# Reading a nanobody's interface with PqqD

The target is the bacterial pyrroloquinoline quinone biosynthesis peptide chaperone PqqD.

Target sequence: MTTPHATPQAIPRLRRGVRCAYDRTRDTDVVLFPEGVLLLNPTASAVLDACDGATSIAAITHTLATEFHGVQATDILDLLTRLAARRVVDLD

Starting nanobody, numbered sequentially along the chain: EVQLVESGGGLVQPGGSLTLSCAASGFTISSNDMAWYRQAPGKKRELVAGIDIGGGTLYMDSVKGRFTISRDNAKNSVYLQMNSLRAEDTAVYYCATNVRRPINLWLEDEFDLWGQGTLVTVSS

Folding the sequences together gives this model.
């Protein structure tokens, strides 16, 4: 058994120098980080809003499943893995 | 087999209008974020407009107020109405989506399905 990337027990948080904002010009949520800006759809925005360094991916999934039908832990794990690779979040 | 096919490009004078269409097959667009990108000669491909599954839209600053993205789920198609066209709008326009991932980002490398593009030339 390898200790992996994201697991449902991981507790994600935004990396230093990363913040979420609303882009009034494009009318969408964004995340700002040293390498640039990412434009977010509503589900991705809700996931990043929940990355507080105190809530596990499992708990984030439970909360978001009530708001976004069909969202599963594997979807959130996949998103957060891609965001970690882009140096937007830490997964420990 | 899944695909996107753009149409409606052509030659138009500055100040003119065009409507681009993007017809989807092999999947239902109502479940996908849809985007229009464009690529001018010698430039990188850039996002122009997006429409999410909830109907929310976003536009790059350079086109906001002139371009309108819309979707017609009954025709399984997405449209880009382009008004007040300028020479700098000259580009190949691409329709794009992500069919494999349920949570998408508005980044070029997140989209896994692209059309072949339709050329828009704005010239006097």
């Amino acid at each position: 058994m390898t200790t992996p990337h994201a697991t449902p027990q991981a507790i994600p948080r935004l990396r230093r120098g990363v913040r979420c904002a609303y882009d009034r010009t494009r009318d969408t949520d964004v995340v700002l980080f040293p390498e640039g800006v990412l434009l977010l759809n509503p589900t991705a925005s809700a996931v990043l809003d929940a990355c507080d360094g105190a809530t596990s991916i499992a708990a984030i999934t439970h909360t978001l499943a009530t708001e976004f039908h069909g969202v599963q832990a594997t979807d959130i794990l996949d998103l957060l893995t891609r965001l970690a690779a882009r140096r937007v979040v830490d997964l420990d | 087999e899944v695909q996107l096919v753009e149409s409606g490009g052509g030659l138009v004078q500055p100040g003119g209008s065009l409507t681009l269409s993007c017809a989807a097959s092999g999947f239902t667009i109502s479940s996908n974020d849809m985007a229009w990108y464009r690529q001018a000669p010698g430039k990188k491909r850039e996002l122009v407009a997006g429409i999410d599954i909830g109907g929310g839209t976003l536009y790059m600053d350079s086109v906001k107020g002139r371009f309108t993205i819309s979707r017609d789920n009954a025709k399984n198609s997405v449209y880009l109405q382009m008004n007040s066209l300028r020479a700098e709008d000259t580009a190949v326009y691409y329709c794009a989506t992500n069919v494999r991932r349920p949570i998408n980002l508005w980044l070029e490398d997140e989209f896994d399905l692209w059309g072949q593009g339709t050329l828009v030339t704005v010239s006097s």

All structures and binding outcomes here are computed predictions that experiments would still have to confirm.

## CDR2, CDR1 and the middle of CDR3

Q: Does the nanobody's Leu58Ser mutant gain or lose affinity compared with the starting design, our baseline?

A: It loses predicted affinity, so the baseline stays. Leu58, in CDR2, only grazes the target's Arg26, Thr28 and Leu39, and the serine mutant has no reliably modelled pose. Such light contacts do not readily explain the loss.

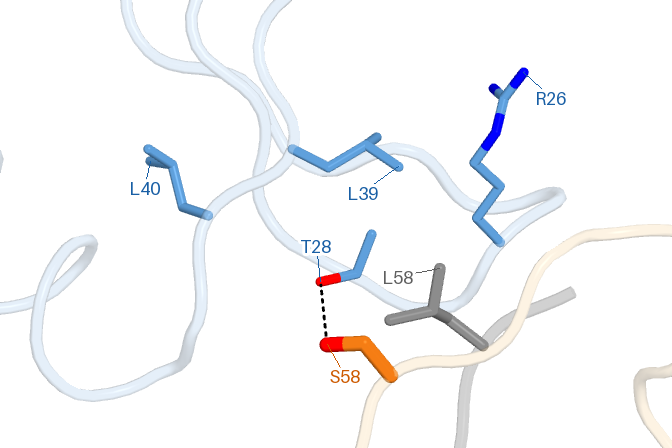
Leu58Ser, with the old side chain gray, the new one orange, and target residues Arg26, Thr28, Leu39 and Leu40 blue. These views use one predicted model apiece and draw its polar contacts as dashes; some don't hold up in repeat predictions, and the text doesn't count them.

Q: Would Tyr59Gly + Leu105Asn be expected to raise or lower binding?

A: Lower it sharply, by prediction. Tyr59 in CDR2 brushes the target's Thr25 and Arg26, while Leu105 in CDR3 rests against its helical Leu79. The mutant cannot be placed with confidence. Glycine may loosen CDR2 and asparagine may spoil a nonpolar contact, but their effects cannot be separated here.

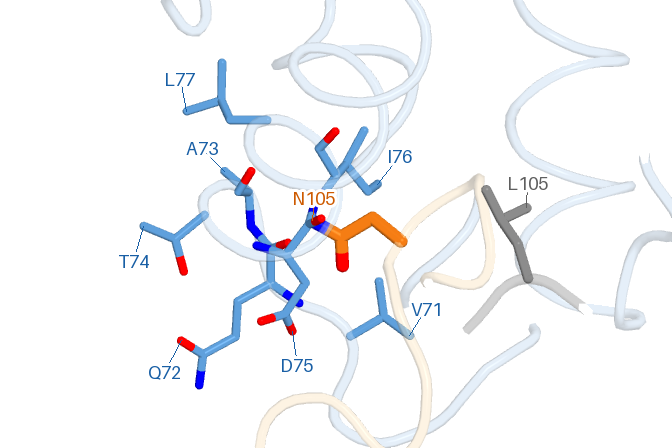
Leu105Asn, laid onto the baseline's pose, with target residues Val71 through Leu77.

Q: Does Asp33Glu make this binder stickier?

A: No, it is predicted to be less sticky. Asp33, in CDR1, hydrogen-bonds to Asn41 in a target loop, and with glutamate the pose becomes uncertain. The charge is unchanged, so the extra length probably fits poorly.

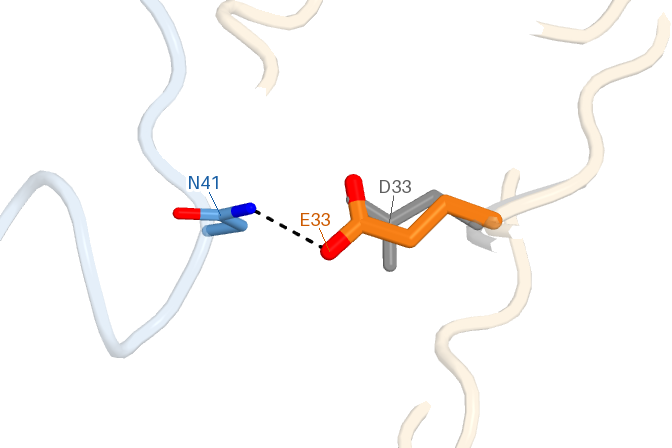
Asp33Glu beside the target's Asn41.

Q: Does the Asn104Asp mutant gain or lose affinity?

A: It loses a great deal of predicted affinity. Asn104, in CDR3, makes a backbone hydrogen bond with the target's Asn41, and the mutant finds no dependable pose. Aspartate has nearly the same shape, which suggests that its negative charge is the trouble.

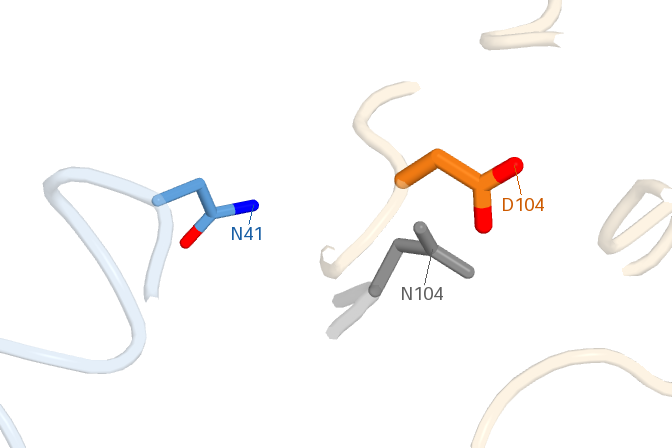
Asn104Asp beside the target's Asn41.

Q: Relative to the baseline, would Leu58Tyr raise or lower binding?

A: It is expected to lower it. Leucine's faint contacts with the target's Arg26, Thr28 and Leu39 give way to an uncertain pose. A large aromatic side chain thus falls short of leucine, as small serine does.

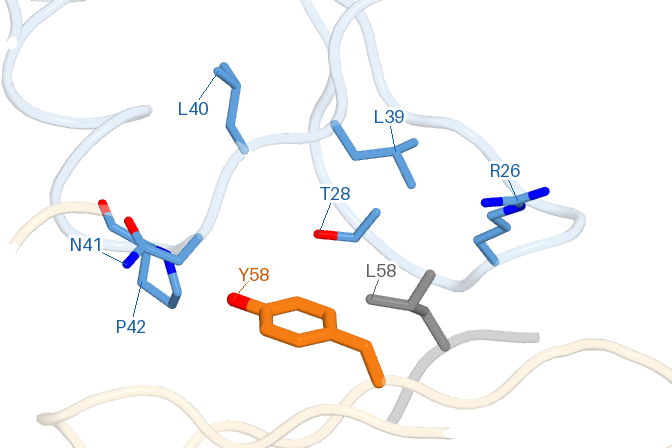
Leu58Tyr with target residues Arg26, Thr28 and Leu39 through Pro42.

Q: Does Leu105Ala make the nanobody stickier?

A: No, it is modelled as far less sticky, with no trustworthy pose. Alanine is probably too short to cover the target's Leu79 as leucine does. This single swap shows that position 105 matters even with Tyr59 intact.

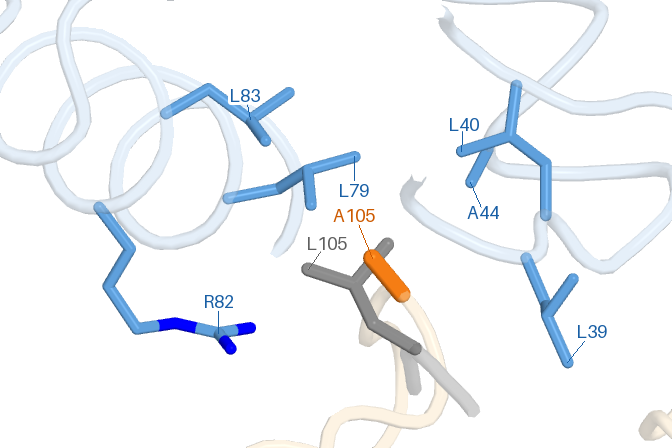
Leu105Ala with target residues including Leu40, Leu79 and Leu83.

Q: Is affinity gained or lost with Ile103Leu?

A: Predicted affinity falls steeply. Ile103 nestles among the target's helical Thr43, Ala44, Asp75, Ile76 and Leu79 and makes a backbone hydrogen bond with its Arg82. Leucine leaves the pose unresolved despite being the same size, so this pocket seems sensitive to where the side chain branches.

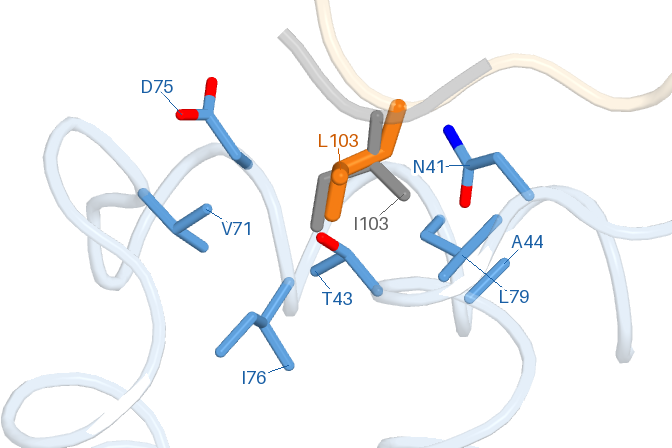
Ile103Leu among target residues including Thr43, Ala44, Ile76 and Leu79.

## The flanks of CDR3 and the CDR2 edge

Q: Would Leu107Glu raise or lower binding?

A: It is predicted to raise it, and this mutant becomes the baseline. Leu107 lies against the target's Leu38 and Arg86, and glutamate keeps the Leu38 contact. A negative charge may suit the neighborhood of Arg86, although no salt bridge from Glu107 appears in this model.

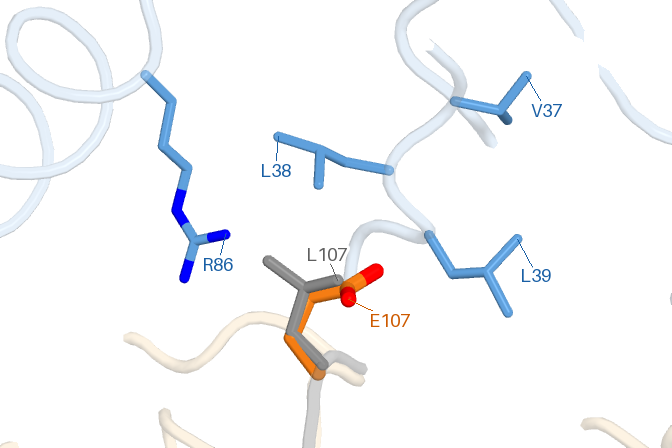
Leu107Glu with the target's Val37, Leu38, Leu39 and Arg86.

Q: Does Pro102Ser make this binder stickier?

A: Yes, it is computed to be stickier, and Ser102 joins Glu107 in the baseline. Proline simply rests on the target's Asp75. Serine keeps that contact and adds a hydrogen bond to the same residue, a plausible source of the gain.

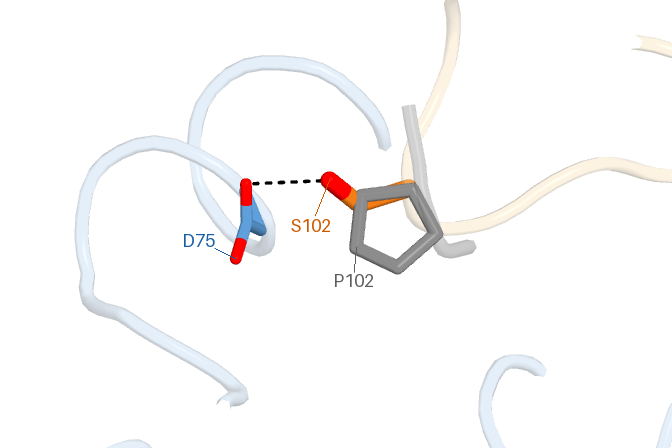
Pro102Ser beside the target's Asp75.

Q: Does the Leu58Phe mutant gain or lose affinity against this baseline?

A: It loses predicted affinity. Leu58 now sits against the target's Thr28, and phenylalanine reaches its Arg26 and Leu39 as well. Meanwhile, the binder's Leu105 loses touch with the target's Arg86. Broader contact at one edge need not improve the whole interface.

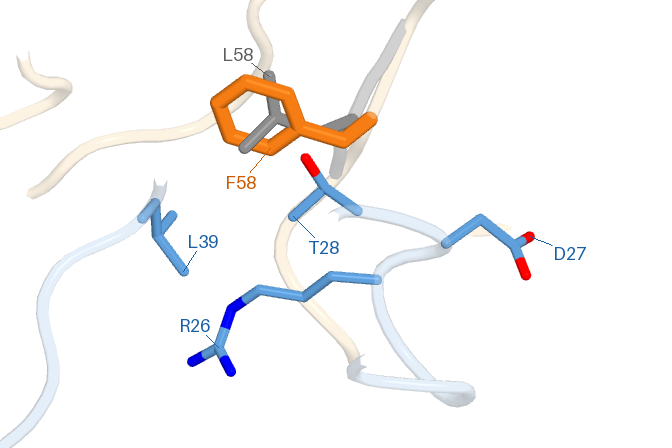
Leu58Phe with the target's Arg26, Asp27, Thr28 and Leu39.

Q: Would Glu110Gln be expected to raise or lower binding?

A: Lower it greatly, the prediction says. Glu110 forms salt bridges with the target's helical Arg82 and Arg86, whereas neutral glutamine only touches and hydrogen-bonds to Arg82. The binder's Ile103 also loses its backbone bond to Arg82, and its Leu105 parts from the target's Leu83 and Arg86. A new salt bridge from the binder's Glu107 to Arg86 apparently cannot compensate.

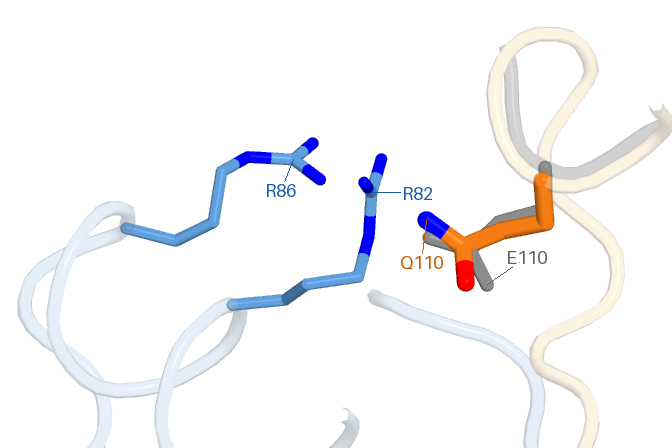
Glu110Gln with the target's Arg82 and Arg86.

## Around the target's Asn41 loop and neighboring helix

Q: Does Asn32Lys + Asn104Pro make the nanobody stickier?

A: Yes, it is predicted to be stickier, and both swaps enter the baseline. Position 32, in CDR1, has no lasting target contact with either residue. Pro104 retains the backbone hydrogen bond with the target's Asn41, while Leu105 loses contact with the target's Arg86. Proline might hold CDR3 in a suitable shape, but this pair alone cannot assign the credit.

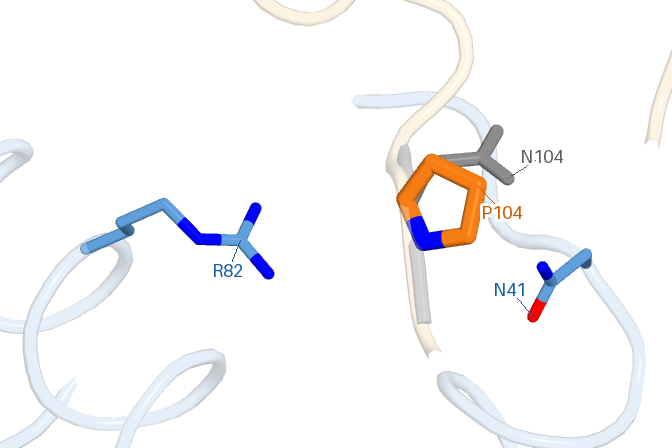
Asn104Pro with the target's Asn41 and Arg82.

Q: Does the Trp106Thr mutant gain or lose affinity?

A: It suffers a large predicted loss. Trp106 lies against the target's Leu39 and Leu40, and its backbone hydrogen-bonds to that of Leu39. Threonine gives no convincing pose. It could in principle make the same backbone bond, so the broad ring probably supplies essential packing.

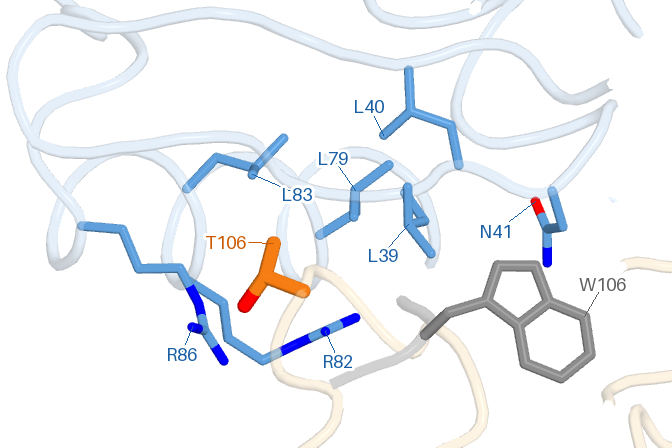
Trp106Thr, laid onto the baseline's pose, with target residues including Leu39, Leu40 and Asn41.

Q: Relative to the baseline, would Arg101Glu raise or lower binding?

A: It is expected to lower it markedly. Arg101 leans on the target's Arg82 despite their like charges, yet reversing the charge leaves no reliable pose. The target's Asp75 and Asp78 may repel glutamate; in the starting design, Arg101 forms a salt bridge with Asp78.

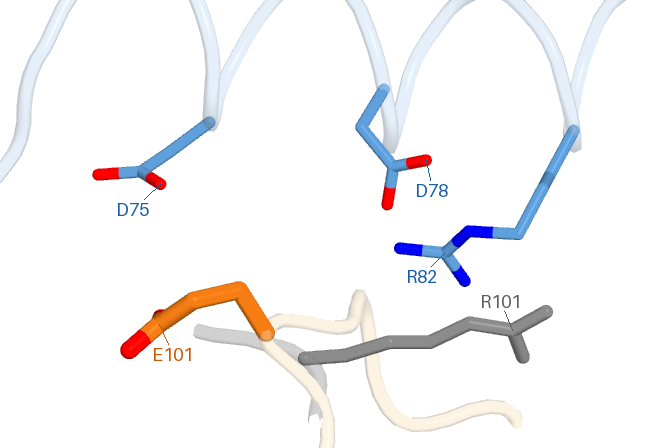
Arg101Glu, laid onto the baseline's pose, with the target's Asp75, Asp78 and Arg82.

Q: Does Thr57Ile + Ser102Phe make this binder stickier?

A: No, it is modelled as much less sticky. Thr57, in CDR2, skims the target's Arg26 and Asp27, and isoleucine skims only Arg26. Phe102 spreads over the target's Gly70, Val71 and Asp75 but lacks serine's hydrogen bond, and Pro104 loses its backbone bond to the target's Asn41. Those missing bonds may explain the drop, though neither swap is tested alone.

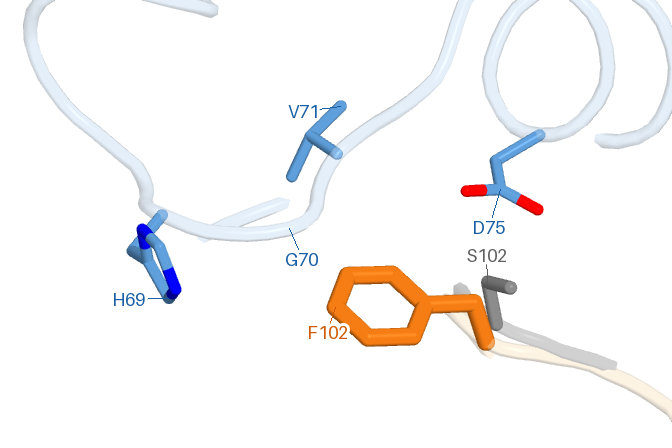
Ser102Phe with the target's His69, Gly70, Val71 and Asp75.

Q: Is affinity gained or lost with Asp33Asn?

A: Much of the predicted affinity is lost. Aspartate's hydrogen bond to the target's Asn41 fades to a glancing contact. The binder's Ser102, Ile103 and Leu105 also lose packing against the target's Asp75, Ile76 and Leu83, respectively. Together with Asp33Glu, this suggests that both charge and short reach matter.

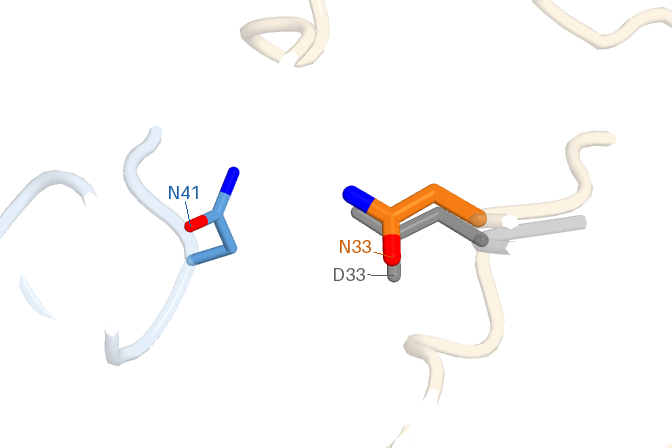
Asp33Asn beside the target's Asn41.

Q: Would Pro104Gln raise or lower binding?

A: Lower it, by prediction. Both residues make the backbone hydrogen bond with the target's Asn41, so the contacts do not explain the difference. Glutamine may leave the loop more flexible.

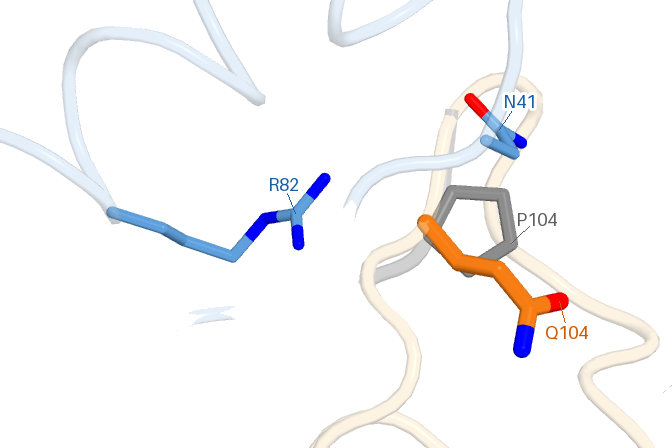
Pro104Gln with the target's Asn41 and Arg82.

Q: Does Pro104Asn make the nanobody stickier?

A: No, it is computed to be less sticky, although the backbone bond to the target's Asn41 persists. Because this mutant restores asparagine while keeping Lys32, it isolates a benefit from proline, perhaps through a stiffer backbone. Pro104 stays.

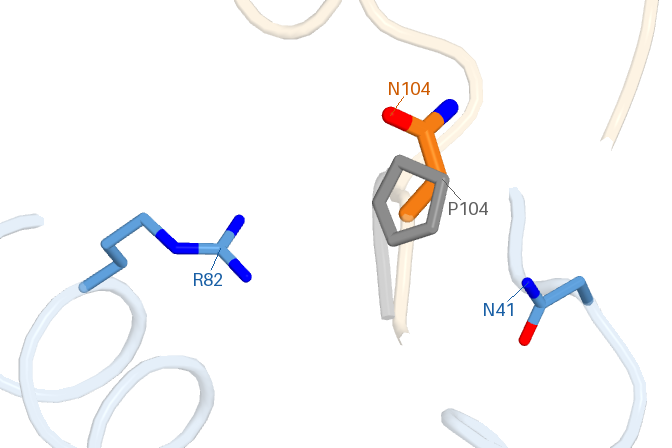
Pro104Asn with the target's Asn41 and Arg82.

## The interface as a whole

The best design of the series carries Asn32Lys + Pro102Ser + Asn104Pro + Leu107Glu. Its interface is confidently modelled, and its predicted binding is far better than that of the starting nanobody.

Its sequence: EVQLVESGGGLVQPGGSLTLSCAASGFTISSKDMAWYRQAPGKKRELVAGIDIGGGTLYMDSVKGRFTISRDNAKNSVYLQMNSLRAEDTAVYYCATNVRRSIPLWEEDEFDLWGQGTLVTVSS

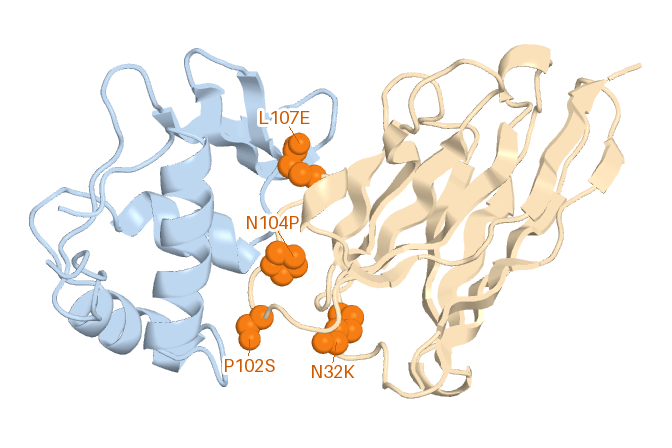
The whole complex, with PqqD pale blue, the nanobody pale orange, and the side chains that differ from the start as orange spheres.

The predictions favor a binder whose CDR3 presents a closely fitted nonpolar core: isoleucine at 103 among the target's helices, leucine at 105 against its Leu79 and Leu83, and tryptophan at 106 along its Leu39 and Leu40. Proline is the preferred residue of those tried at 104.

Around that core, they favor specific polar partners. The binder's Asp33 bonds to the target's Asn41, and its Ser102 to the target's Asp75. An acidic patch of Glu107, Asp109 and Glu110 faces the target's Arg82 and Arg86, though Asp109 is never varied. Leucine outranks each alternative tried at 58, and the contribution of Lys32 remains unknown.

The predictions argue against shrinking or reshaping the core side chains, neutralizing Asp33 or Glu110, lengthening Asp33, and placing negative charge at 101 or 104.